Client: The target is the ferredoxin subunit of a non-heme iron oxygenase from Pseudomonadota, possibly just one domain of it. Ferredoxins are small electron-carrying proteins. The binder is a 68-residue minibinder. Here are both chains.

Target sequence: MDNLISLCAEADVPSDAGLRVDLPGRPSLAVFRLDDTFHVIDDTCTHGLASLCDGYVEDGTVECPLHAGKFCIKTGAAIDGPVDTPVQVYPSQVVSGRICISNESLRTTE

Starting binder sequence: SEGERRRRLEKRLRWFFRMLRLVEEKFEAAMRKYAGDGEMREEERERYLEDRRILEAGAREVMEKLAQ

Predicted complex (target, then binder):
């Protein structure tokens, strides 16, 4: 069984923004709520060094705050140019009211 | 629907004002961090002014759409 890393309480995730989670020795993650599901992606926009947890969220997408980058929250896919590099997605699960990902997910580079 | 369109525009406008507050707070923190470093302070001020300009233009565009 992979070790699970607890990121945040599900109650702390806003409905119209992301929640930034800092982990030692790596770039931050962004946790988003879409209805009753939760999704974890890299917080850094691949178009620039902006934080996606501050991005504009609508219709399952997040727009980079100051750049023309939009990403699908569920898949990490870049939507509408000029951004074409996806963001990494980390499959998550809720355990005892906490949003968790596996340690193995953090080692995978896409 | 007109109700859905208005709700989306109002949500985006709230987001622009939240971002303007965030950018200003980051600028104020940078001015404290770089006290005595004129080159870094100038660089941060230029970034702040440009970010503010972009966000203010976006907010004005949304407000114009809400007035239609």
């Amino acid at each position: 069984m992979d070790n699970l890393i607890s990121l945040c309480a599900e109650a702390d995730v806003p409905s119209d923004a992301g929640l930034r989670v800092d982990l030692p020795g790596r770039p931050s993650l962004a946790v988003f709520r879409l209805d009753d599901t939760f999704h974890v992606i890299d917080d850094t926009c691949t178009h620039g060094l902006a934080s996606l947890c501050d991005g504009y969220v609508e219709d399952g997408t997040v727009e980079c705050p100051l750049h023309a980058g939009k990403f699908c929250i569920k898949t990490g896919a870049a939507i509408d140019g000029p951004v074409d590099t996806p963001v990494q997605v980390y499959p998550s699960q809720v355990v005892s009211g906490r949003i968790c990902i596996s340690n193995e997910s953090l080692r995978t580079t896409e | 629907s007109e109700g859905e369109r208005r709700r989306r525009l109002e949500k985006r406008l709230r987001w622009f004002f939240r971002m303007l507050r965030l950018v200003e707070e980051k600028f104020e923190a940078a001015m404290r961090k770089y006290a005595g470093d004129g080159e870094m302070r100038e660089e941060e001020r230029e970034r702040y002014l440009e970010d503010r300009r972009i966000l203010e233009a976006g907010a004005r565009e949304v407000m114009e759409k809400l007035a239609q």

What does the site look like?

Consultant: It is mostly loop, with a short strand. Acidic residues (Asp16, Asp54, Glu58, Asp59, Glu63) lie around a less polar surface formed by Leu49, Ala50, Tyr56, Pro65 and Leu66. The binder's first helix supplies most of the contacts: Arg8, Lys11, Arg12, Trp15, Met19 and Leu22. Its second helix adds Asp51 and Leu55. Every structure and every verdict on binding here comes from a structure prediction model; nothing has been measured at the bench. A mutant becomes the current lead only if it is predicted to bind better than the one before.

Client: The first mutant pairs p.Met19Leu with p.Asp51Phe. Better binder, worse binder, or equivalent?

Consultant: In the starting design, Met19 packs against target Asp54 and Pro65, and Asp51 lies against target Leu66. The prediction is a better binder, so both substitutions are carried forward. Phe51 now covers target Leu49, Ala50 and Leu66, while Leu19 keeps only Pro65. An aromatic ring probably suits this nonpolar patch better than a charged Asp, but the pair is not tested separately.

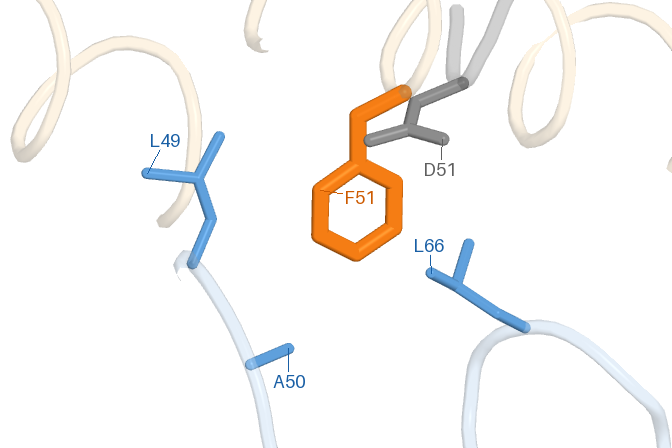
Close-up of p.Asp51Phe, old side chain gray and new one orange, with target Leu49, Ala50 and Leu66 in blue. Each close-up shows one of several predicted models, with close polar atoms joined by dashes; the text follows the consensus of the predictions, so the two can differ.

Client: Next come p.Arg8Tyr, p.Leu19Ile and p.Arg47Met together. Is this mutant a stronger binder than the current lead, or a weaker one?

Consultant: Arg8 packs on target Glu58 and forms salt bridges with Glu58 and Asp59. Leu19 rests on Pro65, and Arg47 on Leu49. The mutant is predicted to be much weaker, so the lead stands. Tyr8 moves onto target Tyr56, Ile19 touches Asp54 instead of Pro65, and Met47 hardly reaches Leu49. Loss of the positive charge at position 8 is a likely contributor, though three changes share the result.

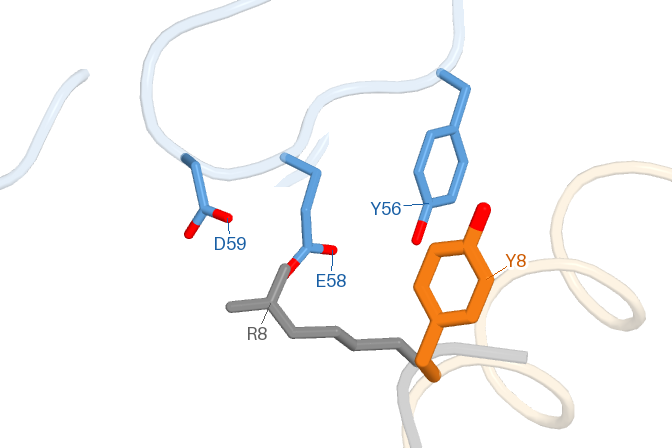
Close-up of p.Arg8Tyr with target Tyr56, Glu58 and Asp59.

Client: How does the triple mutant p.Leu19Glu, p.Lys26Glu, p.Phe51Val stack up against the current lead?

Consultant: Leu19 packs on target Pro65. Lys26 packs on Leu49 but sits near the like-charged Arg20 of the target. Phe51 covers Leu49, Ala50 and Leu66. The mutant is predicted to fall far behind, and none of it is kept. The binder takes up a different pose, in which Glu26 and Val51 have no lasting contact with the target and Glu19 sits near Asp54. Negative charge facing an acidic site is a plausible part of the problem.

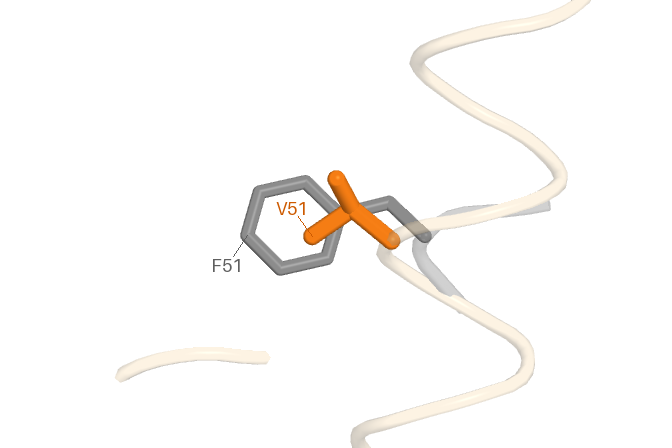
Close-up of p.Phe51Val, with the old binder laid onto the new pose and no target residue close enough to be drawn.

Client: Evaluate p.Arg12Lys, p.Leu19Met and p.Leu22Ala: better, worse, or equivalent?

Consultant: Arg12 packs on target Tyr56 and forms a salt bridge with Glu63. Leu19 packs on Pro65, and Leu22 on Asp54. The prediction is a much worse binder, and the lead is unchanged. Lys12 keeps both of its predecessor's contacts, and Met19 even regains Asp54. Ala22, however, touches nothing steadily, probably because it is too small. Trp15 also loses its hydrogen bond to the backbone of target Gly55. With three substitutions at once, the blame can't be assigned.

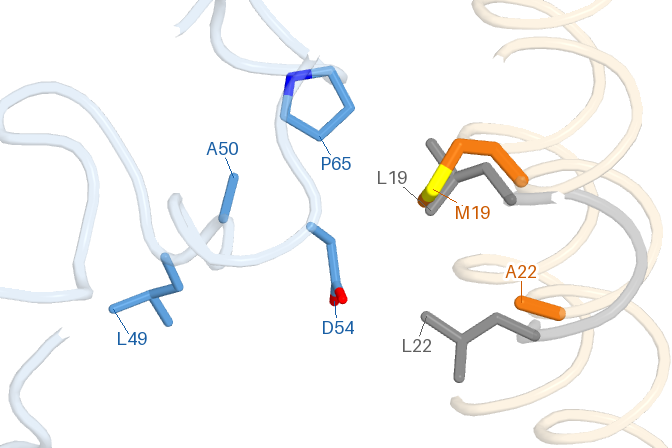
Close-up of p.Leu19Met and p.Leu22Ala with target Leu49, Ala50, Asp54 and Pro65.

Client: Now p.Arg8Lys with p.Arg47Val. Stronger than the current lead, or weaker?

Consultant: Arg8 holds target Glu58 and Asp59 through its charge, and Arg47 packs on Leu49. The mutant is predicted to be weaker, so neither change is kept. Lys8 preserves the salt bridges, as its matching charge would suggest. Val47 only grazes Leu49, and binder Val23 loses its packing there too. The shorter, uncharged side chain at 47 may matter, but the pair leaves that open.

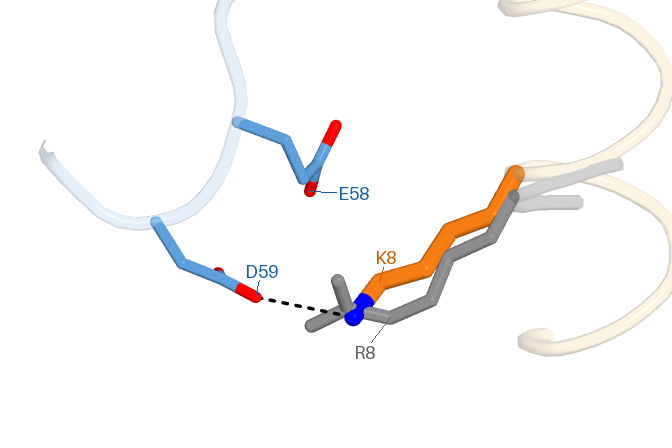
Close-up of p.Arg8Lys with target Glu58 and Asp59.

Client: And p.Lys11Leu with p.Lys26Ala: ahead of the current lead, behind it, or level?

Consultant: Lys11 packs on target Tyr56 and hydrogen-bonds to the backbone of Val57, while Lys26 packs on Leu49. The mutant is predicted to land far behind, and the lead holds. Leu11 has only a marginal contact with Tyr56, and Ala26 has no stable contact at all. A leucine side chain cannot form the hydrogen bond that Lys11 makes, which probably contributes.

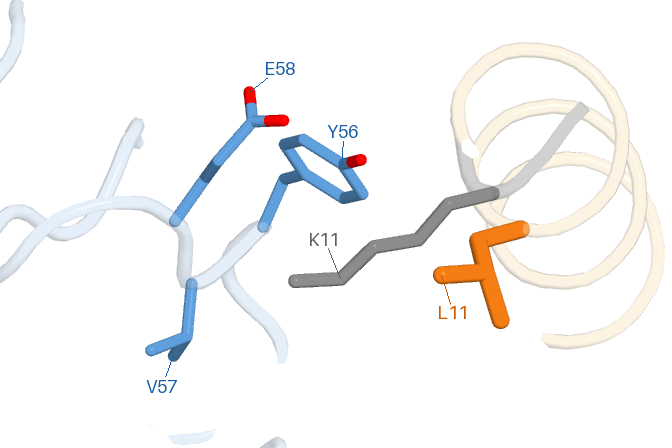
Close-up of p.Lys11Leu with target Tyr56, Val57 and Glu58.

Client: Take p.Arg18Tyr, p.Val23Ala and p.Phe51Arg. Better, worse, or equivalent?

Consultant: Arg18 hydrogen-bonds to the backbone of target Asp16, Val23 packs on Leu49, and Phe51 covers Leu49, Ala50 and Leu66. The prediction is a much worse binder, which is set aside. The model cannot place this mutant reliably, so there are no new contacts to interpret. A charged Arg51 facing a nonpolar patch is one plausible cause among three changes.

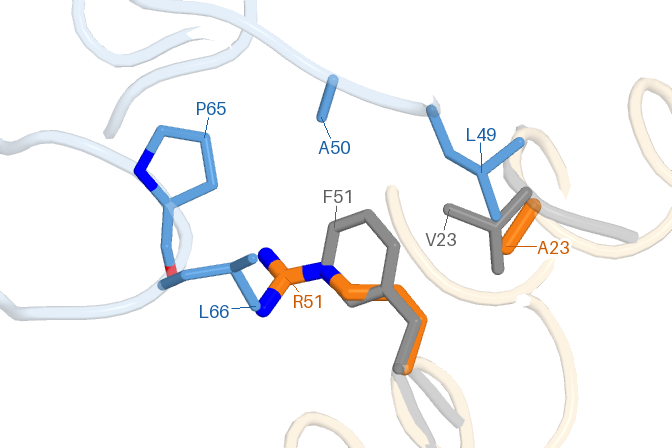
Close-up of p.Phe51Arg and p.Val23Ala, laid onto the earlier design's pose, with target Leu49, Ala50, Pro65 and Leu66.

Client: What about p.Arg12Gln with p.Val23Ile? A stronger binder than the current lead, or a weaker one?

Consultant: Arg12 packs on target Tyr56 and pairs with Glu63; Val23 packs on Leu49. The mutant is predicted to be much weaker, and the lead stays put. Again the predicted placement is too uncertain to read contacts from. Gln is neutral and cannot form a salt bridge with Glu63, which may explain part of the loss.

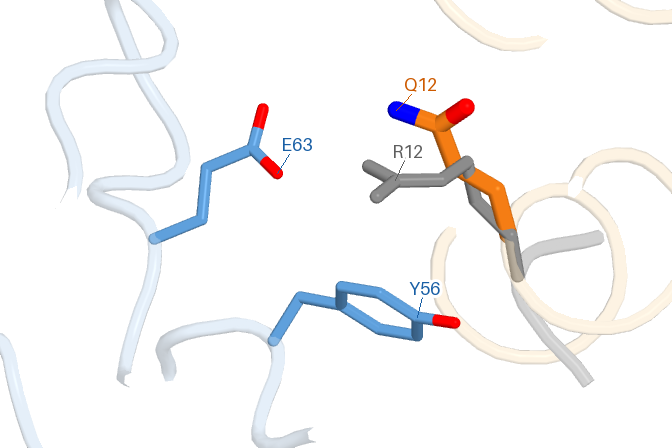
Close-up of p.Arg12Gln with target Tyr56 and Glu63.

Client: How does p.Lys11Arg, p.Trp15Tyr, p.Phe51Asn compare with the current lead?

Consultant: Lys11 touches target Tyr56 and the backbone of Val57. Trp15 hydrogen-bonds to the backbone of Asp54 and Gly55 and packs on Gly55, Tyr56 and Pro65. Phe51 covers Leu49, Ala50 and Leu66. The mutant is predicted to be far behind, so nothing is carried over. No dependable pose emerges. Lys11Arg at least keeps its charge; the small, polar Asn51 looks a poorer match for the nonpolar patch, but that remains an inference.

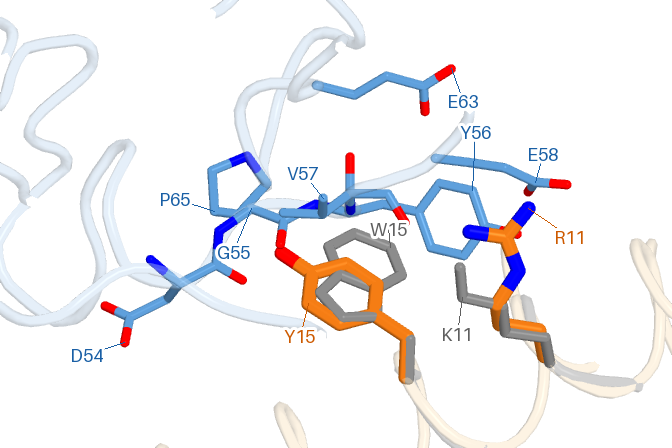
Close-up of p.Trp15Tyr and p.Lys11Arg, laid onto the earlier design's pose, with target Asp54, Gly55, Tyr56, Val57, Glu58, Glu63 and Pro65.

Client: Now p.Phe27Tyr with p.Glu44Tyr. Better binder, worse, or equivalent?

Consultant: Neither Phe27 nor Glu44 has a steady contact with the target. The prediction is equivalent binding, so the lead does not change. Tyr44 packs on target Gly48 and Leu49, Tyr27 just reaches Leu49, and Arg47 gains a hydrogen bond to the backbone of His47. The contacts do not explain why these additions bring no predicted gain.

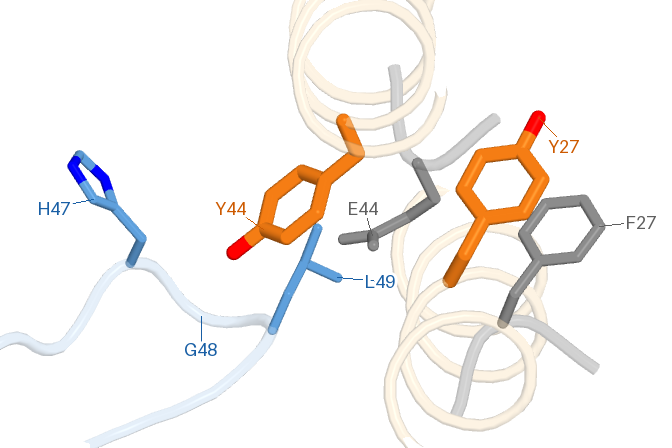
Close-up of p.Glu44Tyr and p.Phe27Tyr with target His47, Gly48 and Leu49.

Client: Would p.Lys11Glu with p.Arg12Lys be a stronger binder than the current lead, or a weaker one?

Consultant: Lys11 packs on target Tyr56 and hydrogen-bonds to the backbone of Val57. Arg12 packs on Tyr56 and pairs with Glu63. The mutant is predicted to be much weaker and is dropped. The model gives no trustworthy pose. Lys12 retains its positive charge, but Glu11 reverses one beside an acidic site, a likely source of repulsion.

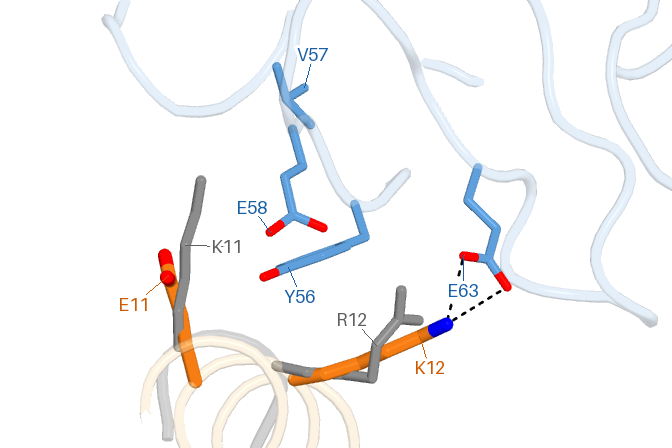
Close-up of p.Lys11Glu and p.Arg12Lys with target Tyr56, Val57, Glu58 and Glu63.

Client: The next mutant combines p.Lys26Arg with p.Phe27Tyr and p.Glu44Tyr. Where does it stand against the current lead?

Consultant: Lys26 packs on target Leu49 near the like-charged Arg20, and Phe27 and Glu44 have no steady contacts. This mutant is predicted to be ahead, and all three substitutions join the lead. Arg26 packs on Leu49, hydrogen-bonds to its backbone and forms a salt bridge with Asp54. Tyr44 packs on Leu49, and Tyr27 is only marginally in contact. The two tyrosines alone were predicted to be level with the same lead, so the gain points to Arg26, at least in their company.

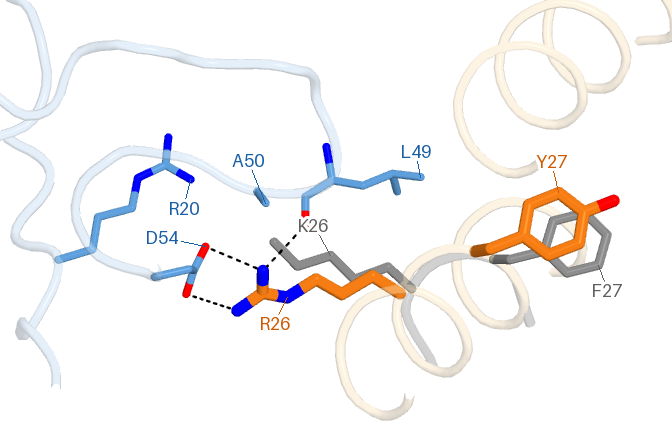
Close-up of p.Lys26Arg and p.Phe27Tyr with target Arg20, Leu49, Ala50 and Asp54.

Client: On that lead, evaluate p.Arg8Lys with p.Leu19Phe: better, worse, or equivalent?

Consultant: Arg8 still pairs with target Glu58 and Asp59, and Leu19 now packs on Asp54 and Pro65. The prediction is a much worse binder, so both are rejected. Lys8 keeps its salt bridge with Asp59 but not the one with Glu58, which Lys11 picks up. Phe19 adds contact with Ala50, yet Val23 loses Leu49 and Phe51 loses Pro65. The bulkier ring may disturb its neighbours.

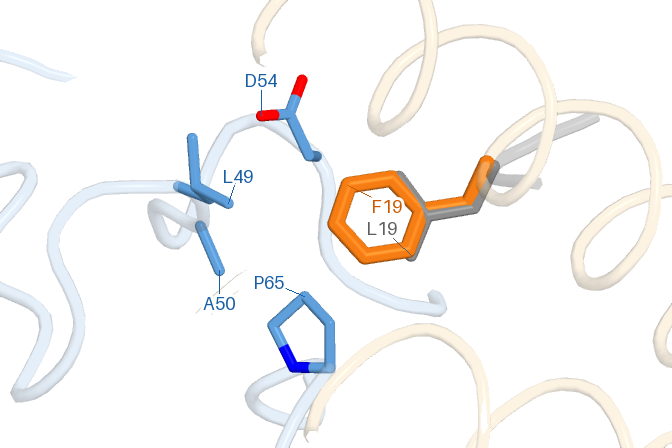
Close-up of p.Leu19Phe with target Leu49, Ala50, Asp54 and Pro65.

Client: And p.Arg12Lys with p.Arg26Gly: stronger or weaker than the current lead?

Consultant: Arg12 packs on target Tyr56 and pairs with Glu63; Arg26 engages Leu49 and Asp54. The mutant is predicted to be much weaker, and the lead remains. Lys12 keeps both contacts. Gly26 has no side chain with which to replace those of Arg26, the likelier cause, and Val23 and Tyr44 also lose their packing on Leu49.

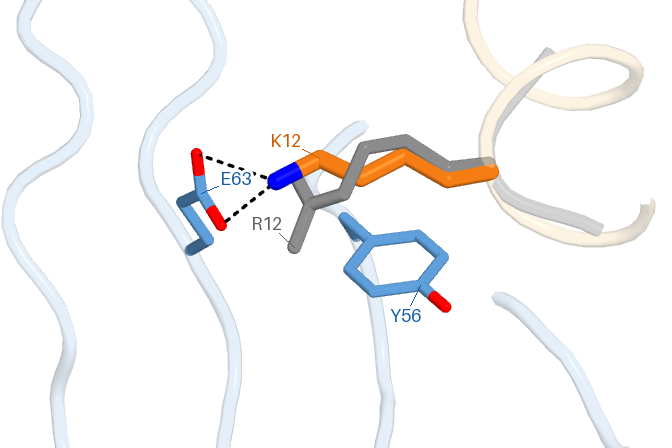
Close-up of p.Arg12Lys with target Tyr56 and Glu63.

Client: How does p.Trp15Tyr, p.Arg47Gln, p.Phe51Asp fare against the current lead?

Consultant: Trp15 hydrogen-bonds to the backbone of target Asp54 and Gly55 and packs on Gly55, Tyr56 and Pro65. Arg47 packs on His47, and Phe51 covers Leu49, Ala50, Pro65 and Leu66. The mutant is predicted to be far behind and is not adopted. The binder shifts: Tyr15 keeps only Gly55 and Tyr56, Asp51 only Leu66, and Gln47 nothing steady. Returning a charge to the nonpolar patch probably hurts, though the three effects are mixed.

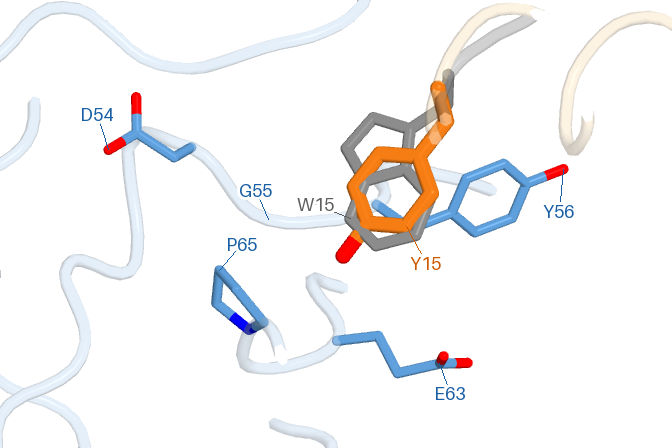
Close-up of p.Trp15Tyr with target Asp54, Gly55, Tyr56, Glu63 and Pro65.

Client: Consider p.Arg18Val, p.Arg26Tyr and p.Tyr44Phe. Better, worse, or equivalent?

Consultant: Arg18 makes only slight contact with target Asp16 and Ala17. Arg26 binds Leu49 and pairs with Asp54, and Tyr44 packs on Leu49. The prediction is a much worse binder, leaving the lead as it was. The pose is unresolved. Tyr26 is uncharged and cannot replace the salt bridge to Asp54, a reasonable but unisolated explanation.

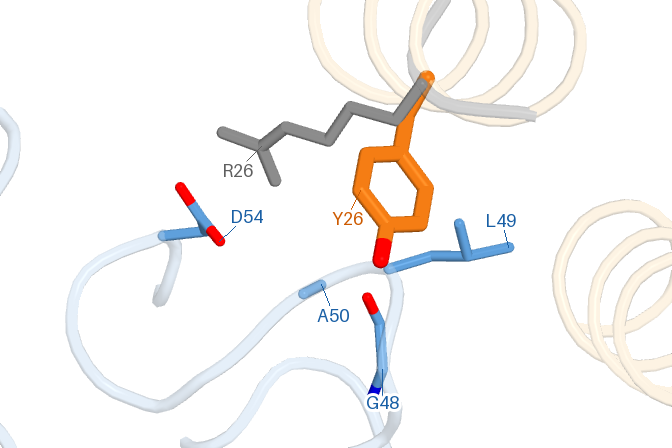
Close-up of p.Arg26Tyr, laid onto the earlier design's pose, with target Gly48, Leu49, Ala50 and Asp54.

Client: Is p.Lys11Ala with p.Phe51Pro a stronger binder than the current lead, or a weaker one?

Consultant: Lys11 pairs with target Asp16, packs on Tyr56 and hydrogen-bonds to the backbone of Val57. Phe51 covers Leu49, Ala50, Pro65 and Leu66. The mutant is predicted to be much weaker, so neither change survives. The model finds no convincing placement. Proline tends to disrupt helices, and position 51 is in one, so the second helix itself may suffer.

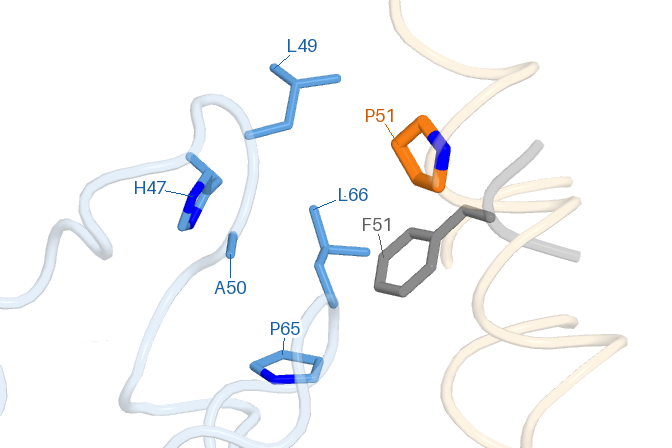
Close-up of p.Phe51Pro with target His47, Leu49, Ala50, Pro65 and Leu66.

Client: And p.Lys11Tyr with p.Trp15Gln, against the current lead?

Consultant: Lys11 has the same three interactions, and Trp15 has its backbone hydrogen bonds and its packing on target Gly55, Tyr56 and Pro65. The mutant is predicted to trail by a wide margin, and the lead is kept. Its position on the target is not credibly defined. Gln15 lacks the aromatic surface of Trp, and Tyr11 lacks the charge of Lys; either could matter.

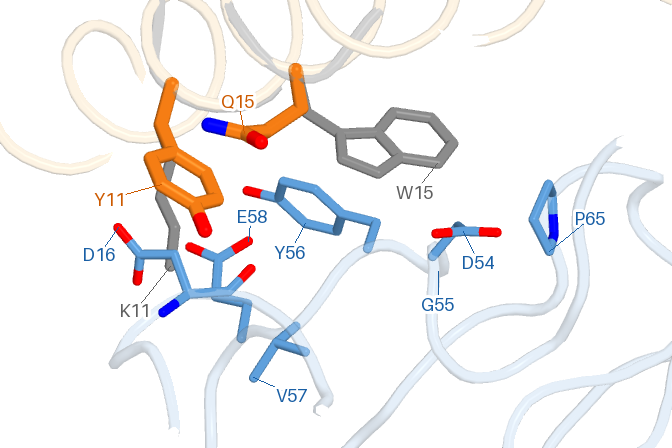
Close-up of p.Trp15Gln and p.Lys11Tyr, laid onto the earlier design's pose, with target Asp16, Asp54, Gly55, Tyr56, Val57, Glu58 and Pro65.

Client: So which design finishes best?

Consultant: The one carrying p.Met19Leu, p.Lys26Arg, p.Phe27Tyr, p.Glu44Tyr and p.Asp51Phe. It is predicted to bind far better than the starting design, with a confidently predicted interface.

Final binder sequence: SEGERRRRLEKRLRWFFRLLRLVEERYEAAMRKYAGDGEMREEYRERYLEFRRILEAGAREVMEKLAQ

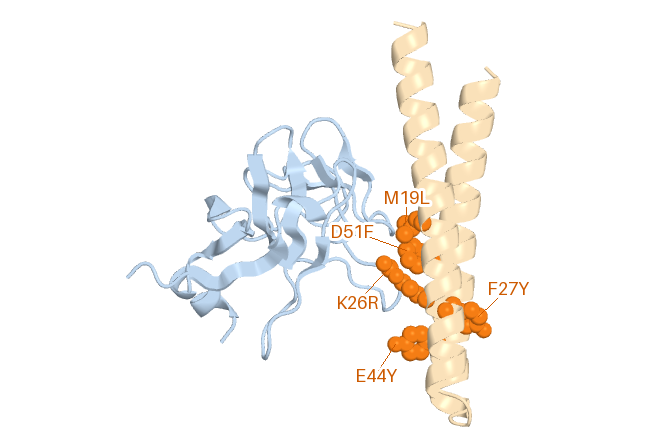
The whole final complex, target pale blue and binder pale orange, with the side chains that differ from the start shown as orange spheres.

Client: What does this target want from a binder?

Consultant: The predictions favor a first helix with positive charge toward the acidic residues. Arg8 faces target Glu58 and Asp59, Lys11 faces Asp16 and the backbone of Val57, and Arg12 faces Glu63. Lys can keep much of the contact at 8 and 12, but every mutant containing it there is predicted to be worse, always alongside other changes. At 11, every replacement tried, even Arg, appears in a much weaker mutant.

Position 15 favors Trp, for its broad aromatic surface and backbone hydrogen bonds; mutants with Tyr or Gln there fare badly. Position 19 favors Leu over the alternatives tried, though never in isolation. Position 26 gives the clearest lesson: Arg, which joins Leu49 to Asp54, is favored over Lys when the two tyrosines are present.

On the second helix, position 51 favors Phe against Leu49, Ala50, Pro65 and Leu66. Val, Asn, Asp, Arg and Pro there all occur in much weaker mutants. Tyr44 adds packing on Leu49, but with Tyr27 it brings no predicted gain by itself. Val23 and Arg47 look like supporting contacts.

What to avoid, on these predictions, is negative charge facing the acidic residues, polar or charged side chains against the nonpolar patch, and side chains too small to reach the target. Most of the losing substitutions were tested in combination, so these are preferences for the next design rather than proven rules.